The target is an acyl-CoA thioesterase from Alphaproteobacteria.

Target sequence: MDLTATQAQATGQEITLRTIAMPEDTNPAGDIFGGWLLSQMDLAAFARSSEFCGHRTVTAAVREMTFRKPVKVGDTVLIHTSIVKTGRTSMTLQVEAWRRHRQTAPEKVTEGIFIMVAVDDDGQPRPLNLREAAAAESV

Starting minibinder sequence: MTYTEEELEAMARALGARIIKGPLSGVIIIDFLRIDPDDGKLYEYILFFVKDPDGRYRLVAKIVKEQ

Predicted structure:
């Protein structure tokens, strides 16, 4: 198996979290709080990065956040993630939040870059070791 | 400048903010609304904190959006 091909398949954009915006998450105007949406994006970044590298990950930075459109109560929220770059201990994720209201076409409402870092049991950055994991699967 | 989790909780109470914790990824989000006295408009402030290896939190993003 080609290590590069395996990594490319595991890094592609996918729906990582699907949820429904609830009334308790709204401001007085009925729009969903941006902090709630950001927390869902962060949870998706954690899930995708930890699955990708096989280790616990932490958020090190969030960049280039753009809030395009509001989310309303009852919207389905779809969080898409892709891994766009990896370093020795880090993964750079493009994270997008999309809303779907009933049968309408989904619309991107928010996006940002999440820098996730693999950590050991003491919370210290550790190497991803992607090559070792792929090599262990090779015969 | 870093904060303990208790200091962030006190900050959120002082601001009348929502506090949202993502303990798996080591994140705390503080989210509050304010009317800007200069333009009279309602803004949402989102403070995104990440946990350092020493267990203290550091601000990494401040997002301000008009409602």
């Amino acid at each position: 198996m080609d290590l590069t091909a395996t990594q490319a398949q595991a890094t592609g954009q996918e729906i990582t979290l699907r949820t429904i915006a609830m009334p308790e998450d709204t401001n007085p105007a009925g729009d969903i709080f941006g902090g709630w949406l950001l927390s869902q994006m962060d949870l998706a970044a954690f899930a995708r990065s930890s699955e990708f590298c096989g280790h616990r990950t932490v958020t090190a930075a969030v960049r280039e956040m753009t809030f395009r459109k509001p989310v309303k109560v009852g919207d389905t929220v779809l969080i898409h993630t892709s891994i766009v770059k990896t370093g020795r201990t880090s993964m750079t994720l493009q994270v997008e939040a999309w809303r779907r209201h009933r049968q309408t076409a989904p619309e991107k409402v928010t996006e940002g870059i999440f820098i996730m870092v693999a950590v050991d049991d003491d919370g210290q950055p550790r190497p991803l070791n992607l090559r070792e994991a792929a090599a262990a699967e090779s015969v | 400048m870093t904060y303990t989790e208790e200091e962030l909780e006190a900050m959120a109470r002082a601001l009348g903010a929502r506090i949202i914790k993502g303990p798996l990824s080591g994140v705390i989000i503080i989210d509050f609304l304010r009317i800007d006295p200069d333009d009279g408009k309602l803004y949402e402030y989102i403070l995104f904190f990440v946990k350092d290896p020493d267990g203290r939190y550091r601000l990494v993003a401040k997002i301000v959006k008009e409602q």

All structures and binding effects described here are computed predictions, and none has been measured.

Problem: Binder Ile29, on the second strand, rests against target Leu38 and Ser39. What does shortening it with I29V do?

Solution: The substitution is predicted to weaken binding, so the parent sequence, the best design so far, keeps Ile29. Valine touches target Gly35 but loses both original partners, suggesting that isoleucine's extra carbon is needed to reach that part of the helix.

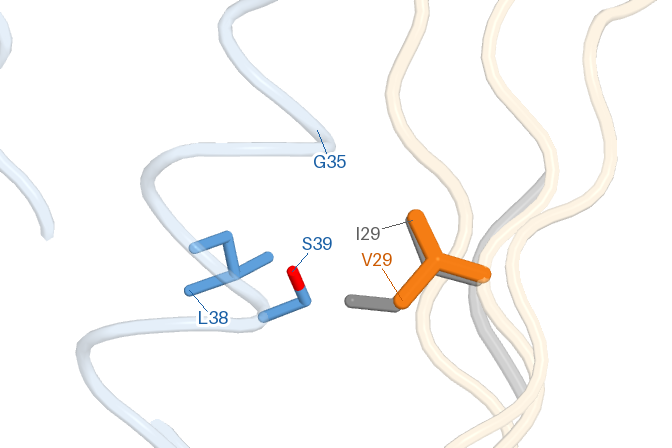
I29V is shown with the old side chain in gray, the new one in orange, and target Gly35, Leu38 and Ser39 in blue. Dashes in these pictures mark polar contacts in a single prediction; some don't hold up in repeat predictions, and the text doesn't count them.

Problem: Binder Ser25 hydrogen-bonds to target Asp42, pairs with the Thr59 backbone and touches Phe46. Binder Asp31 meets target Phe33 and bonds to the Gly35 backbone, while binder Val50 lies on target Thr59 and Ala60. How do S25M, D31Y and V50W fare together?

Solution: By the model, this design is far less likely to bind, and it is discarded. Met25 lies against target Asp42, Leu43 and Phe46, Tyr31 against Phe33 and Gly35, and Trp50 against Val58. The hydrogen bonds from binder positions 25 and 31 vanish, and added bulk probably cannot replace them.

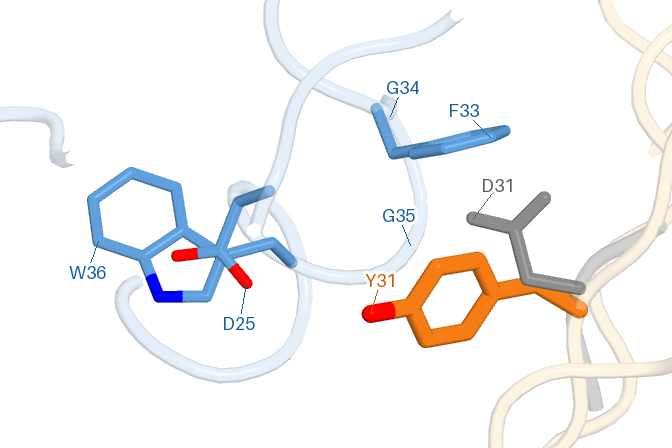
D31Y appears beside target Asp25, Phe33, Gly34, Gly35 and Trp36.

Problem: On the third strand, binder Ile46 contacts target Gly34, Gly35 and Phe67. What follows from I46T?

Solution: Binding is predicted to weaken, and Ile46 stays. Threonine only grazes target Gly34, Gly35 and Leu38, although binder Ile29 picks up Gly35. A smaller, polar side chain seems a poor cover for the glycines and the aromatic ring.

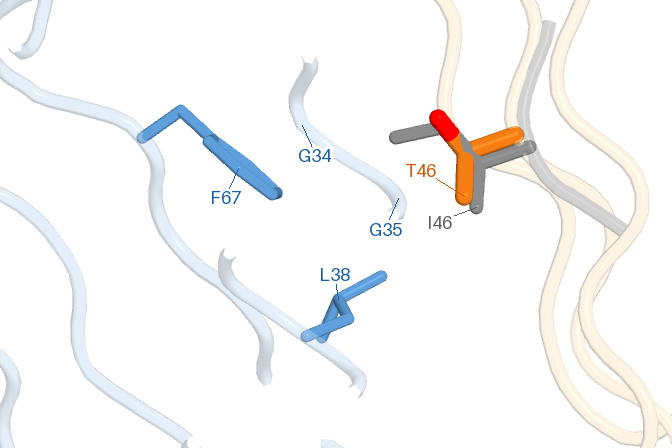
I46T is drawn with target Gly34, Gly35, Leu38 and Phe67.

Problem: Binder Leu33 skims target Asn27, Pro28 and Phe33. Binder Phe48 contacts target Leu38, Asp42, Thr59, Val62 and Phe114, and binder Ile63 meets target Met65 and Phe67. What happens with L33Y, F48L and I63M?

Solution: The trio is predicted to strengthen binding and enters the parent sequence. Tyr33 hydrogen-bonds to target Asn27 and covers Phe33, which binder Asp31 and Glu44 stop touching. Leu48 keeps only target Leu38 and Val62, while Met63 adds Leu38. Tyrosine's ring and hydroxyl plausibly suit this partly polar loop, but the trial cannot divide the credit.

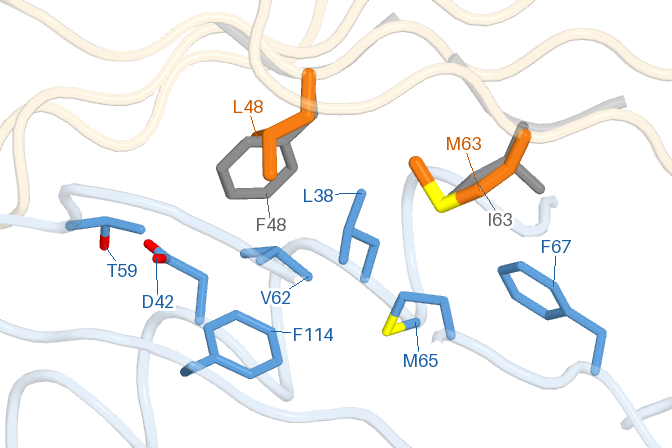
F48L and I63M are shown among target Leu38, Asp42, Thr59, Val62, Met65, Phe67 and Phe114.

Problem: Binder Arg18, on the first strand, bonds to the backbone of target Glu24, forms a salt bridge with Asp25 and leans on Phe33. Does R18K matter?

Solution: Predicted binding is about the same, and the parent sequence stands. Lysine retains only target Phe33, which binder Asp31 also regains. Arginine's polar contacts may be worth little here, perhaps because water competes for them.

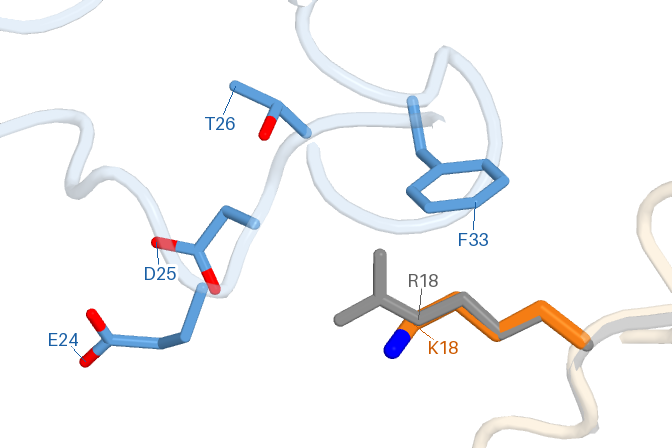
R18K sits near target Glu24, Asp25, Thr26 and Phe33.

Problem: Binder Leu24, in a loop, touches target Phe46, and binder Glu44 hydrogen-bonds to the backbone of target Gly34. What do L24K and E44Y bring?

Solution: The pair is predicted to weaken binding greatly and is dropped. The binder can no longer be placed reliably, so there are no new contacts to interpret. Putting a charge beside an aromatic ring could be responsible, as could removing a carboxylate from the start of a target helix.

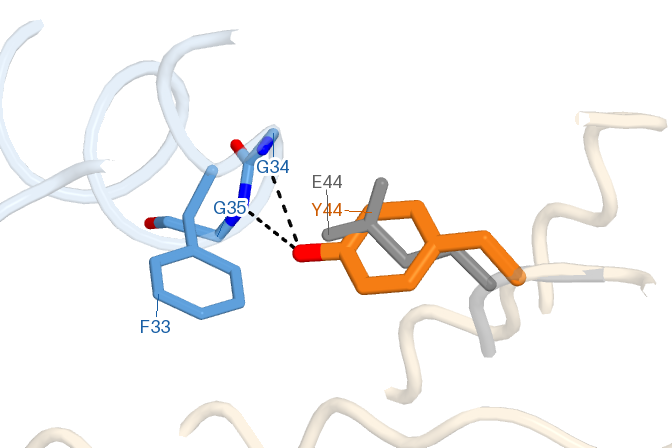
E44Y is pictured with target Phe33, Gly34 and Gly35.

Problem: Binder Ala61, on the fourth strand, scarcely reaches target Val62. What is the effect of A61L?

Solution: The design is more likely to bind, by the model, and becomes the parent sequence. Leu61 settles against target Leu38, Val62 and Met65, while binder Met63 gives up target Leu38 and binder Pro53 eases off target Gln124. This lone substitution earns the credit, probably by filling a hydrophobic space that alanine leaves open.

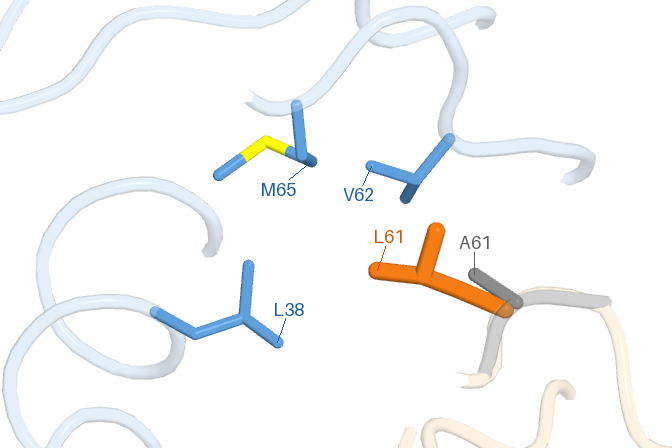
A61L is shown with target Leu38, Val62 and Met65.

Problem: Binder Ile29 contacts target Leu38 and Ser39, binder Arg58 brushes target Ala60, and binder Lys65 lies on target Phe67. How does a trial of I29P, R58N and K65N turn out?

Solution: By the model, the variant is much less likely to bind, and it is set aside. No dependable arrangement of the complex emerges. Proline is a natural suspect because it lacks the backbone hydrogen used in strand pairing, though the asparagines may contribute.

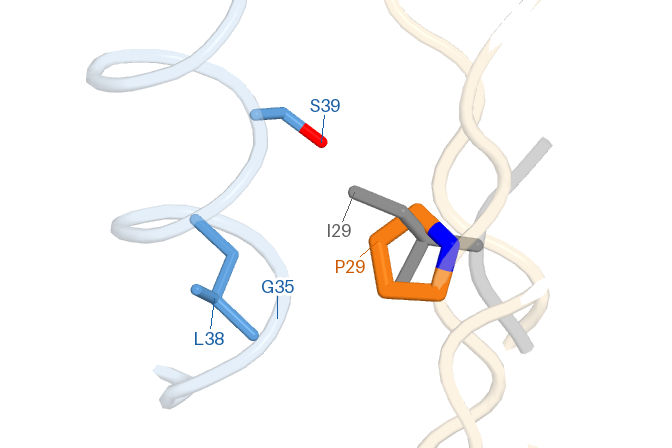
I29P appears with target Gly35, Leu38 and Ser39.

Problem: Binder Asp31 bonds to the backbone of target Gly35, and binder Ile46 covers target Gly34, Gly35 and Phe67. What comes of D31E with I46M?

Solution: These substitutions are predicted to weaken binding sharply, and neither is kept. Glu31 bonds to both glycine backbones and touches target Phe33, while Met46 retains isoleucine's partners. Binder Arg18 loses its salt bridge to target Asp25, but R18K loses that too with little effect. The contacts do not explain so large a drop.

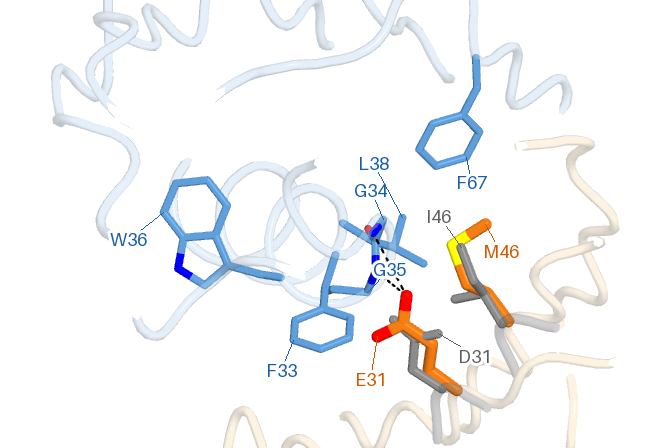
I46M and D31E are drawn around target Phe33, Gly34, Gly35, Trp36, Leu38 and Phe67.

Problem: Binder Asp31 holds the target Gly35 backbone, while binder Pro53, in a loop, lightly brushes target Gly123 and Gln124. What about D31Q and P53T?

Solution: This design is far less likely to bind, by the model, so the parent sequence is unchanged. Gln31 touches target Phe33 without bonding to Gly35, and Thr53 meets target Gln124. Binder Gln67 also loses a hydrogen bond to target Asn27. Removing the charge near the helix may hurt, as may freeing a loop that proline stiffens.

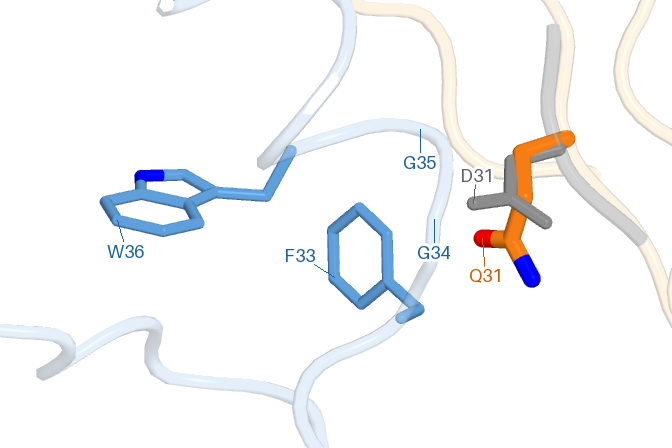
D31Q is seen beside target Phe33, Gly34, Gly35 and Trp36.

Problem: Binder Ser25 bonds to target Asp42 and Thr59, binder Val50 contacts target Thr59 and Ala60, and binder Val60 skims target Ala60, Ala61 and Val62. Where do S25Y, V50I and V60Y lead?

Solution: They are predicted to weaken binding substantially and are rejected. Ile50 adds target Ala61, and Tyr60 rests on Ala61 and Val62, but Tyr25 finds no lasting partner. Binder Leu61 also loses target Leu38 and Val62. The larger side chains probably shift the binder away from its close fit.

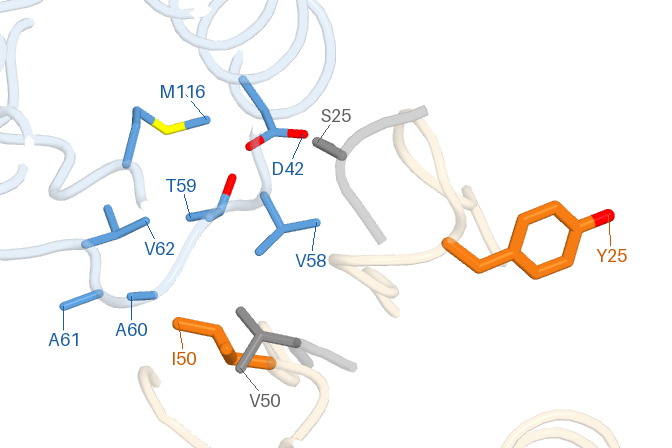
V50I and S25Y are shown with target Asp42, Val58 through Val62, and Met116.

Problem: Binder Arg18 contacts target Asp25 and Phe33, binder Ile20 covers target Gly35, and binder Glu44 bonds to target Gly34. What results from R18K, I20A and E44K?

Solution: Predicted binding weakens greatly, and the parent sequence stays. Lys18 bonds to the backbones of target Glu24 and Thr26, but Ala20 and Lys44 hardly reach the target, and binder Tyr33, Val50 and Leu61 each lose some packing. Since R18K alone is about neutral in an earlier parent sequence, the truncation or the charge reversal is the likelier cause.

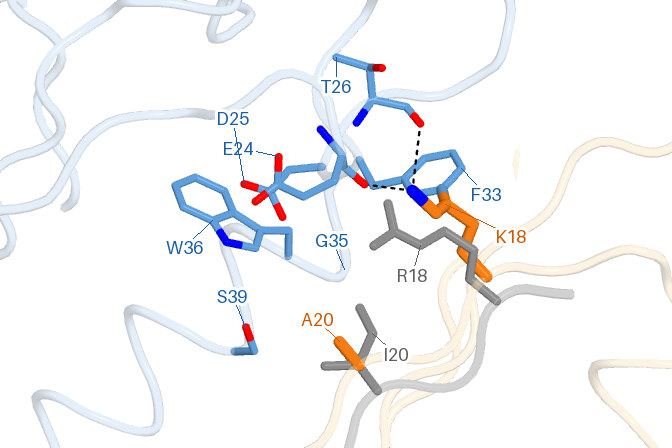
R18K and I20A appear with target Glu24, Asp25, Thr26, Phe33, Gly35, Trp36 and Ser39.

Problem: On the fourth strand, binder Met63 touches target Met65 and Phe67, and binder Lys65 touches that same phenylalanine. How do M63V and K65R perform?

Solution: By the model, the design is more likely to bind, and both substitutions join the parent sequence. Val63 and Arg65 each contact only target Phe67. Binder Asp31 gains packing against target Gly35, while polar links to target Asp25 and Asn27 from binder Arg18 and Gln67 disappear. These contacts offer no clear explanation, though valine's preference for strands may help.

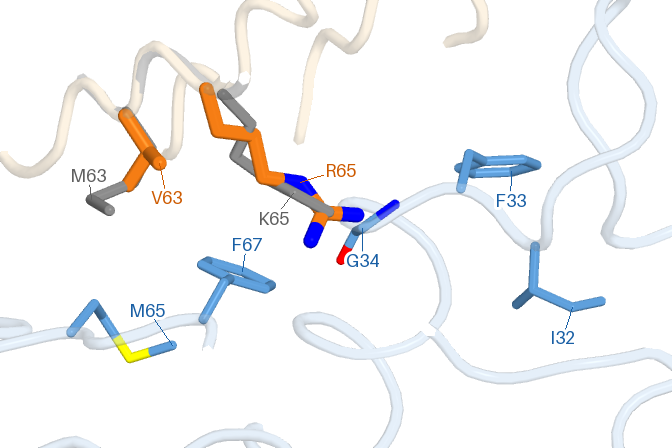
M63V and K65R are pictured with target Ile32, Phe33, Gly34, Met65 and Phe67.

Problem: Binder Glu44 bonds to the target Gly34 backbone, and binder Leu48 sits against target Leu38 and Val62. What do E44R and L48F do?

Solution: The combination is predicted to weaken binding severely and is not retained. Phe48 recovers its starting contacts, but Arg44 loses the hydrogen bond, and binder Arg18, Ile46 and Leu61 each shed packing. A positive charge may be unwelcome at the helix start, or phenylalanine may crowd the enlarged binder residue 61.

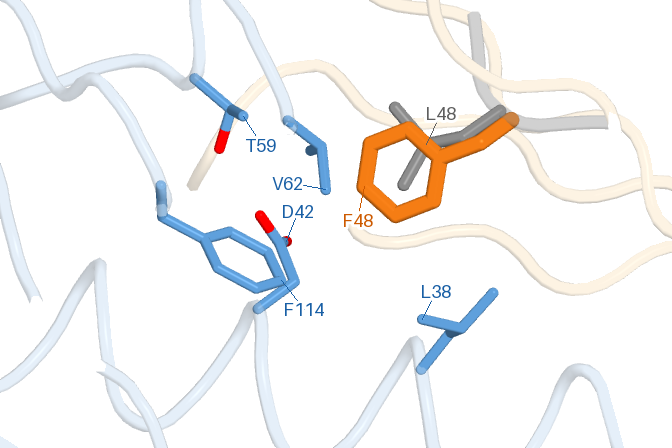
L48F is drawn among target Leu38, Asp42, Thr59, Val62 and Phe114.

Problem: Binder Arg18 contacts target Glu24 and Phe33, binder Ser25 bonds to target Asp42 and Thr59, and binder Asp31 engages target Phe33 and Gly35. What follows from R18I, S25T and D31T?

Solution: The variant is less likely to bind, by the model, and is passed over. Thr25 preserves serine's hydrogen bonds, Ile18 keeps only target Phe33, and Thr31 makes no persistent contact. The lost backbone bonds, perhaps especially that of Asp31, are a plausible cause.

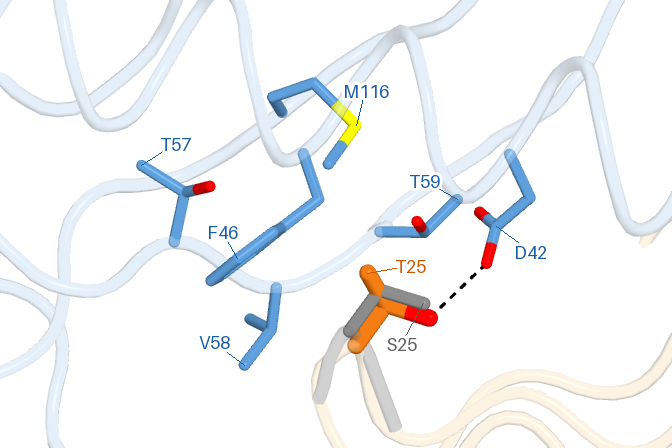
S25T is shown near target Asp42, Phe46, Thr57, Val58, Thr59 and Met116.

Problem: Binder Arg65 lies against target Phe67. What happens when R65G removes the side chain?

Solution: Predicted binding is essentially unchanged, and the parent sequence keeps Arg65. Glycine has no stable contact with the target, while binder Ile46 regains target Gly35. Arginine therefore seems to add little, which suggests that the gain from M63V and K65R owes more to valine or to the removal of lysine.

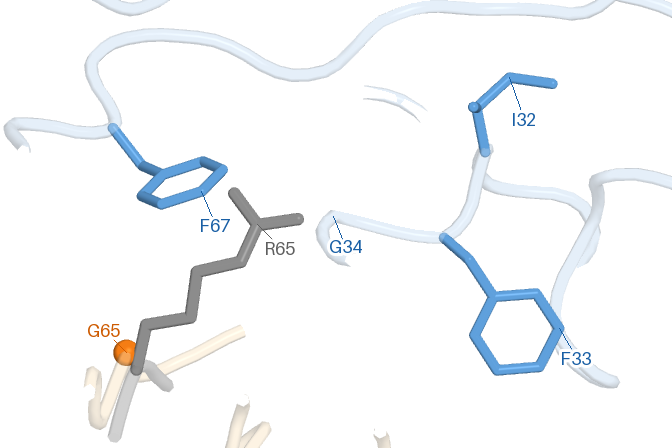
R65G appears beside target Ile32, Phe33, Gly34 and Phe67.

The best design overall carries L33Y, F48L, A61L, I63V and K65R. By the model, it is far more likely to bind than the starting design, and its interface is predicted with confidence.

Final sequence: MTYTEEELEAMARALGARIIKGPLSGVIIIDFYRIDPDDGKLYEYILLFVKDPDGRYRLVLKVVREQ

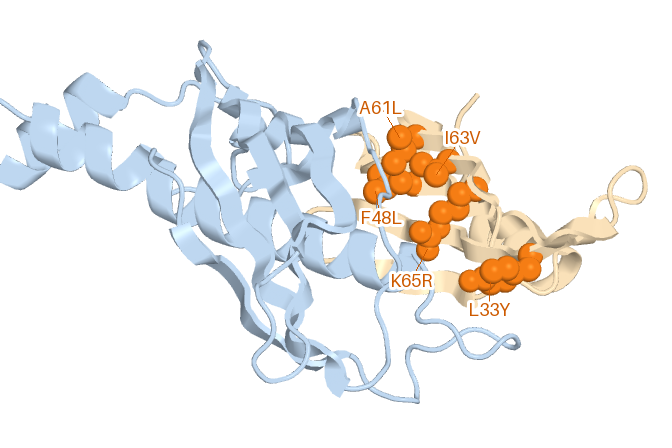
The whole final complex shows the target in pale blue and the binder in pale orange, with side chains that differ from the start as orange spheres.

The predictions favor a binder whose strands present medium-sized hydrophobic side chains to target Leu38, Val62, Met65, Phe67 and the nearby glycines. The clearest evidence is for binder Ile29, Ile46 and Leu61, each predicted to bind better than a smaller residue tested alone. Binder Leu48 and Val63 complete this surface, and Tyr33 offers a ring and a hydrogen bond to target Phe33 and Asn27, though these three are supported only in combination.

The predictions also favor keeping the polar anchors: a small hydroxyl residue at binder position 25 for target Asp42 and Thr59, and binder Asp31 and Glu44 for the backbone at target Gly35 and Gly34. Every trial replacing either acid weakens predicted binding, always alongside other substitutions. Binder position 18 tolerates lysine, and position 65 even glycine. The changes to avoid appear to be bulk at binder position 25, positive charge at 44, proline within a strand, and shortening the isoleucines that cover the target helix.